Substitutions in a minibinder against a Triticinae glutamine amidotransferase domain-containing protein

A tryptophan stands out among the residues of the binding site on this Triticinae glutamine amidotransferase domain-containing protein. It belongs to a helix that forms the site together with a strand and nearby loops and helices. All structures and effects on binding described here are a model's predictions, and none has been measured.

Target: GRVGKAKRGGWDIGIREVAIAATLPPWRFLDALQDLPQYAKITECHQGEVWEAPLGADVLASSDKTGVEMFCVGDHVLGIQGHPEYTGDILLSLVDRLSTSQAITVSFAEDVKRQLKATSPDREFWLNLCKTFLKA

Starting binder: KKLKIGDATPEAIEKAQKIADEYKKNKNVIYIYTYDKDIEGGLITDEDGDTYLRLKKGDKVKEVKLSDDDDFLEIFYEEANQ

This is the structural model for those sequences.
């Protein structure tokens, strides 16, 4: 595990598949999402790594690369560590800007663009999750 | 149920505790970690059941009331990037 700030620099940008926790007794606010998928795709755009849920939080989604992607604190606060608000077009624009400013390499930018042509984030899932949680 | 296991960082613990304390009286809060570290944002349902977006940019706080048929994520993006 890790303690303190993430040690690896650089950007984590792209579409990430995150694993949704299968058994969630504290998930009563999400009963309306009874057909939760095993996986969902979210847009990521981080400089550095984000690894840890707070102590006492329930981990609701995770990925091998980023670790904790979504958590719940006290059953009333949901934390999302990706960018569910980003569309693929938004991420493309950001990648172009970062490449032009030389914050990322051209090779890395091309890899992200290829990913975005082949797949898209599950935006409707994240929107429905947010609305369901807020109305619970 | 394969989850990546690691130690919580002091910074993550402190931030989550501050968020939980700040929104303690709200019914439900979604906090979205943003690319821009100077922007903090969330979707909130208050004790009366009203839903709104709350954004903090430095010292400024903006709140936008949301209706049930709004695209909450679209509005979050638009307001966070003004």
């Amino acid at each position: 595990g890790r303690v303190g700030k993430a040690k690896r620099g650089g950007w984590d940008i792209g579409i990430r598949e995150v694993a949704i926790a299968a058994t969630l007794p504290p998930w009563r606010f999400l009963d309306a999402l009874q057909d939760l998928p095993q996986y969902a795709k979210i847009t990521e755009c981080h400089q550095g790594e984000v690894w840890e849920a707070p102590l006492g939080a329930d981990v609701l989604a995770s990925s091998d690369k980023t670790g904790v992607e979504m958590f719940c604190v006290g059953d009333h606060v949901l934390g999302i560590q990706g960018h569910p608000e980003y569309t693929g077009d938004i991420l493309l624009s950001l990648v172009d800007r970062l490449s032009t400013s030389q914050a990322i390499t051209v090779s890395f930018a091309e890899d992200v663009k290829r990913q975005l042509k082949a797949t898209s984030p599950d935006r409707e899932f994240w929107l429905n999750l947010c609305k369901t949680f807020l109305k619970a | 149920k394969k989850l990546k296991i690691g130690d919580a960082t002091p910074e993550a613990i402190e931030k989550a505790q501050k968020i939980a304390d700040e929104y303690k009286k709200n019914k439900n809060v979604i906090y979205i970690y943003t690319y821009d570290k100077d922007i903090e944002g969330g979707l909130i349902t208050d004790e009366d059941g009203d839903t709104y977006l709350r954004l903090k940019k430095g010292d400024k706080v903006k709140e936008v009331k949301l209706s049930d048929d709004d695209d909450f994520l679209e509005i979050f993006y638009e307001e966070a990037n003004q």

The 82-residue binder pairs its first strand with the target's H76–I80 strand and rests its second helix against target P84–Y86 and the helix bearing W126. Each candidate is made from, and compared with, the best design so far. Substitutions always refer to the binder.

With E11→D/N28→D/I44→K, predicted affinity decreases sharply. No reliable pose emerges. Binder N28, in the first strand, had hydrogen-bonded to the backbone of target F133 and A136, whereas E11 and I44 had little or no contact. Aspartate lacks asparagine's hydrogen-bond donor and may be repelled by target D75, but its share of the loss is unknown.

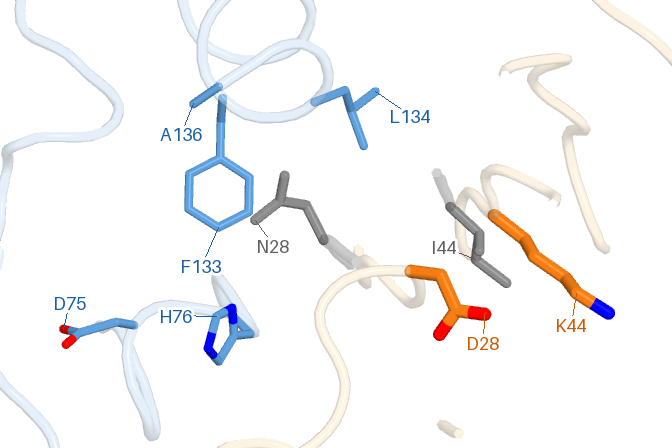
N28→D/I44→K laid onto the earlier pose near target D75, F133 and A136, with old side chains gray, new ones orange and target residues blue. Dashes in these pictures mark polar contacts in a single prediction; a bond that most other predictions lack is treated as absent in the text.

I30→A is predicted to be deleterious. From the first strand, isoleucine reaches a hydrophobic patch formed by target L78, I80, C130, F133 and L134. Alanine retains only C130 and L134, and the pose moves, suggesting that a methyl group leaves the patch underfilled.

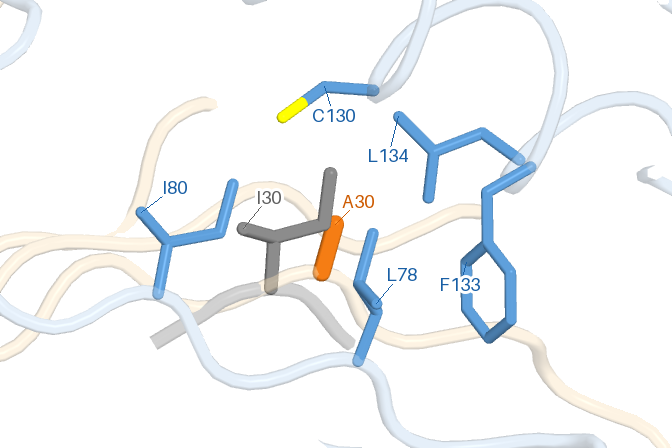
I30→A beside target L78, I80, C130, F133 and L134.

The candidate L3→P/D7→E/L73→I ranks far lower. Positions 3 and 7 lie in a loop with marginal contact. In the second helix, isoleucine at 73 keeps target P84 and E85 but loses W126 and L127 as the binder shifts. Branching nearer the backbone may limit its reach, although the loop changes could also contribute.

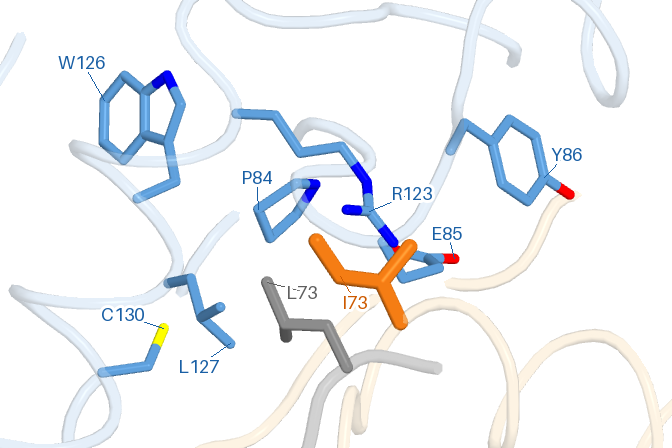
L73→I with target P84, E85, W126 and L127.

D7→S/I13→V/F72→M leaves predicted binding essentially unchanged. Binder S7 stays clear of the target, and V13 only grazes it. Methionine at 72, in the second helix, preserves phenylalanine's contacts with target K131 and L134 and adds C130. The backbone hydrogen bonds from binder D68 and D70 to target K131 disappear without evident net cost.

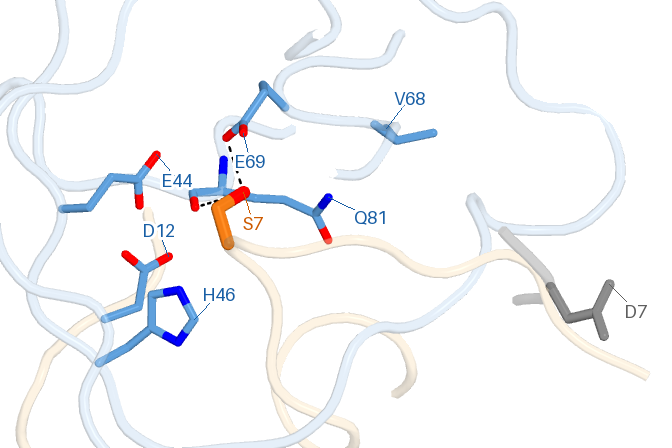
D7→S, with the old binder laid onto the new pose, near target E44, H46 and Q81.

Predicted binding is reduced for K27→L/Y33→V/Y35→I. Binder position 27 still brushes target H76, and valine at 33 keeps the backbone hydrogen bond to target I80 and the contact with Q81. Loop residue 35 trades target W11 for H46 while retaining C45. These modest changes do not clearly explain the decline.

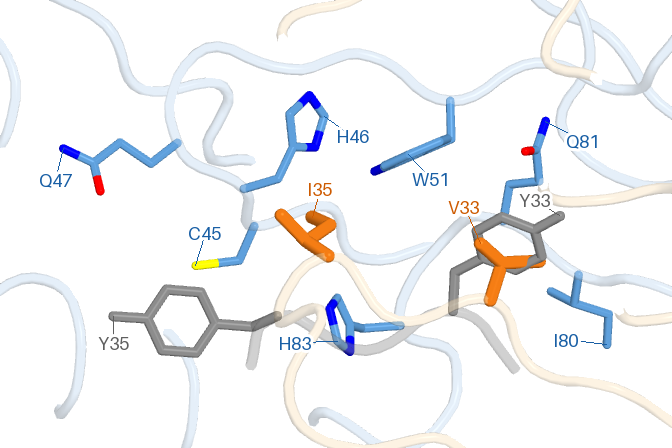
Y33→V/Y35→I near target C45, H46, I80 and Q81.

With Y33→P, predicted affinity increases. Proline, just past the first strand, still lies against target Q81, but the backbone hydrogen bond to I80 is gone. The pose shifts and binder Y35 leaves target W11. The contacts do not account for the gain; proline may stiffen the loop in a favorable shape. This becomes the best design so far.

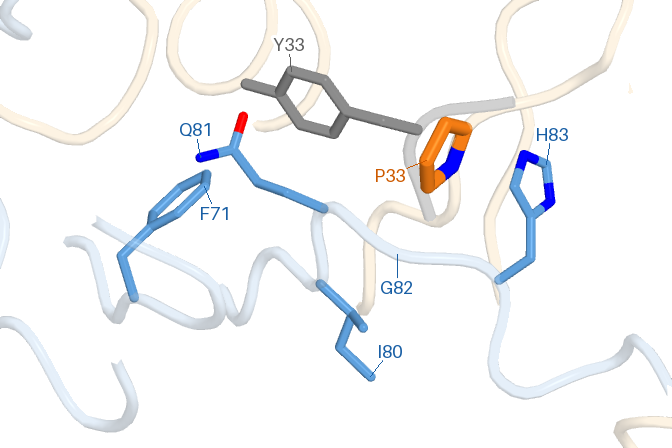
Y33→P beside target I80, Q81, G82 and H83.

G6→A/A8→L/I30→L ranks lower. Binder loop positions 6 and 8 lose some already faint contact with target E52 and A53, while leucine at 30 touches the same hydrophobic residues as isoleucine. The pose moves, but the contacts cannot distinguish a poorer fit at 30 from a disturbed loop.

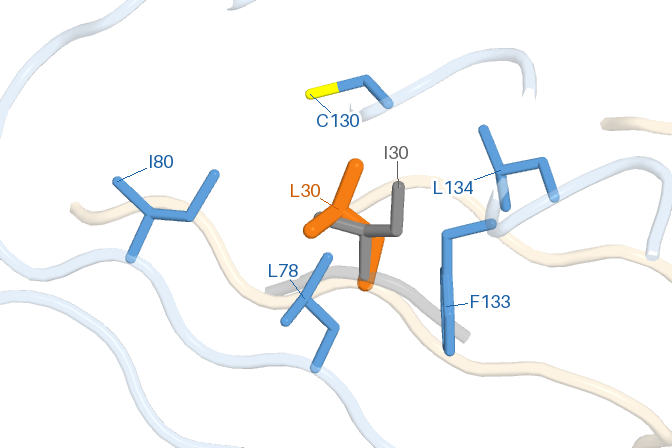
I30→L among target L78, I80, C130, F133 and L134.

On its own, L73→N is predicted to be strongly deleterious. The model no longer places the binder with confidence. Leucine had bridged target P84 and E85 on one side and W126 and L127 on the other. A short, polar amide is probably a poor match for this largely nonpolar surface.

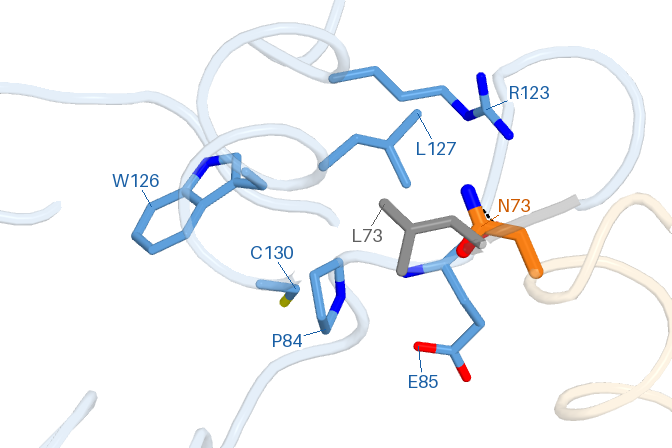
L73→N with target P84, E85, W126 and L127.

For D7→P/N28→K/I32→L, predicted binding is improved. Lysine at 28 hydrogen-bonds to the backbone of target D75 and A136, replacing asparagine's bonds to H76 and F133, and still rests on F133 and L134. Its charge may also suit the acidic D75. Leucine at 32, in the same strand, keeps target P84 and gains I80, which binder I30 releases as the pose adjusts. Binder P7 makes no lasting contact. The credit cannot be divided, and all three are carried forward.

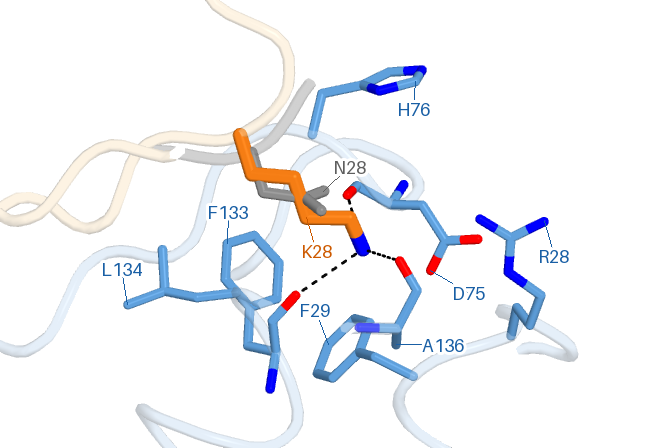
N28→K near target D75, H76, F133, L134 and A136.

E11→L/T45→F/L73→R brings a large decrease in predicted affinity. Binder position 11 remains off the interface. In the second strand, phenylalanine at 45 cannot make threonine's hydrogen bond to the backbone of target L134. Arginine at 73 gives up all of leucine's partners and meets target R123 instead, in a shifted pose. Losing the hydrophobic anchor is a likely cause, though it is not isolated here.

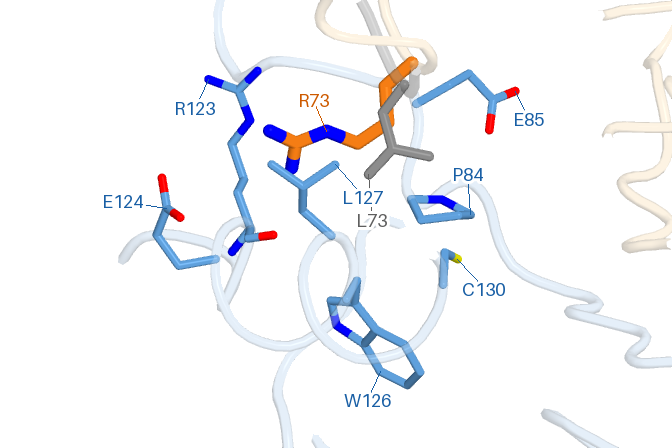
L73→R with target P84, E85, R123, W126 and L127.

I5→P is predicted to be neutral. The pose moves, but neither residue at this loop position holds a steady contact with the target. Isoleucine is kept.

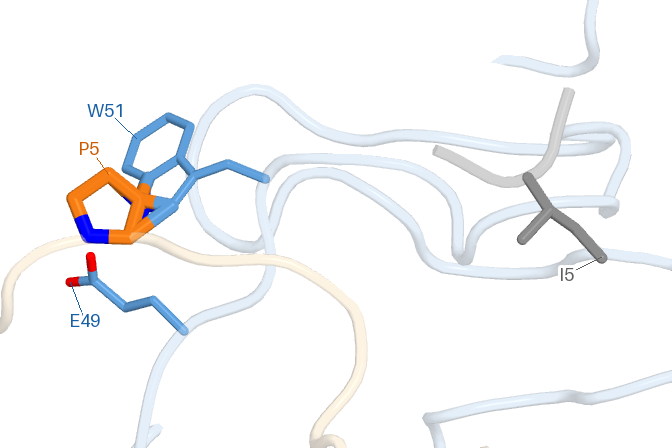
I5→P, with the old binder laid onto the new pose, near target E49 and W51.

The candidate K28→R/D69→P/E74→M ranks lower. The binder's new arginine stays against target F133 and L134 but comes close to the target's own R28, a like charge. Methionine at 74 gains target I90. Around the new loop proline, binder D68 and D70 lose their hydrogen bonds to target K131, and D68 its salt bridge to K135. Repulsion or loop distortion could be responsible, though the K131 bonds were lost earlier without a net penalty.

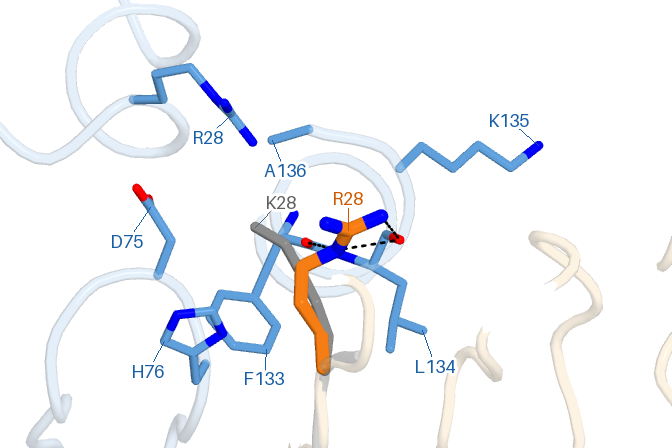
K28→R near target R28, D75, F133 and A136.

Predicted binding is greatly reduced by I30→W/T51→P/F72→K. No dependable pose is found. Tryptophan may overfill the patch around target L78 and F133, proline may disrupt the binder's third strand, and lysine puts a positive charge where phenylalanine lay against target K131 and L134. Any of these could contribute.

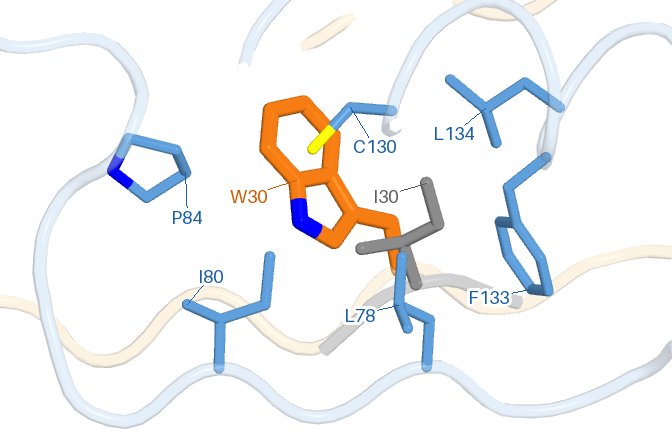
I30→W among target L78, I80, C130, F133 and L134.

With G6→V, predicted affinity stays about level. Valine in this peripheral loop only skims target V50, and binder V29 picks up target V77, with no apparent benefit. Glycine stays.

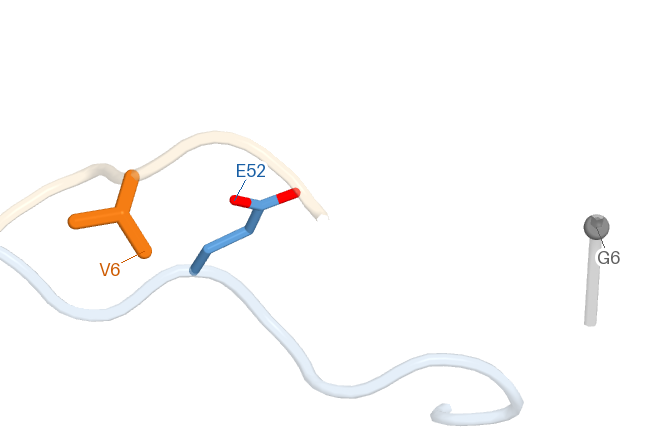
G6→V, with the old binder laid onto the new pose, near target E52.

K27→R ranks about the same. This first-strand position goes from slight contact with target H76 to a hydrogen bond involving the backbone. The bond, at the rim of the interface, seems to add little, and lysine is retained.

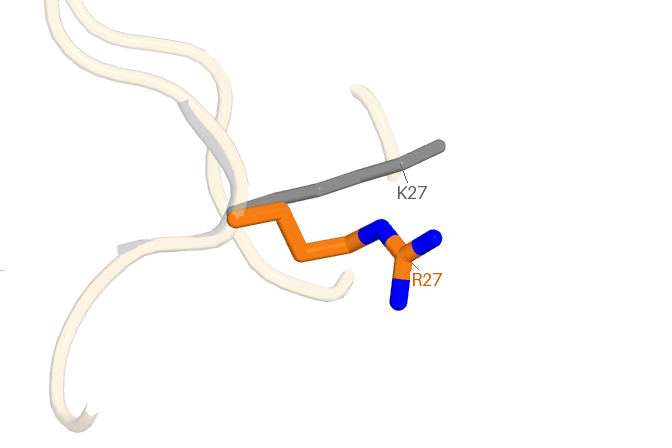
K27→R, with no target residue close enough to be drawn.

L32→E is predicted to be deleterious. Glutamate hydrogen-bonds to target H83, but abandons I80 and P84 and approaches the negatively charged E85. The shifted pose also gains hydrogen bonds to target H76. These additions apparently fail to offset the lost hydrophobic contact and the charge repulsion.

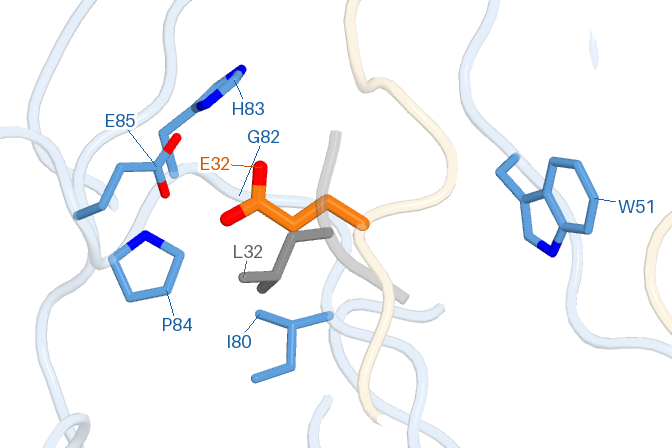
L32→E beside target I80, H83, P84 and E85.

The best design overall carries D7→P/N28→K/I32→L/Y33→P. It ranks higher than the starting binder, and its interface is predicted with confidence.

Final binder: KKLKIGPATPEAIEKAQKIADEYKKNKKVIYLPTYDKDIEGGLITDEDGDTYLRLKKGDKVKEVKLSDDDDFLEIFYEEANQ

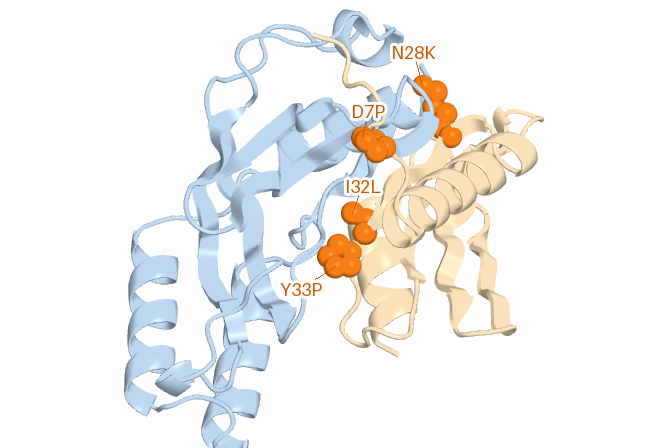
The final complex, with the target pale blue, the binder pale orange and side chains that differ from the start as orange spheres.

For this target, the predictions favor a binder strand paired through V29 and Y31 with the target's H76–I80 backbone, supported by hydrophobic side chains of the right size. The clearest preference is for leucine at binder position 73, against target P84, E85, W126 and L127; every candidate replacing it ranks far lower. Isoleucine suits position 30, facing target L78, C130, F133 and L134, and leucine or isoleucine suits position 32, over target P84. Position 72 appears to accept phenylalanine or methionine. Proline is favored at 33 even at the cost of a backbone hydrogen bond, and lysine at 28 is supported only as part of a combination.

The predictions argue against a polar residue at 73, alanine at 30 and glutamate at 32. Less certainly, they disfavor tryptophan at 30, lysine at 72, and aspartate or arginine at 28. Single substitutions at peripheral positions 5, 6 and 27 offer no predicted gain.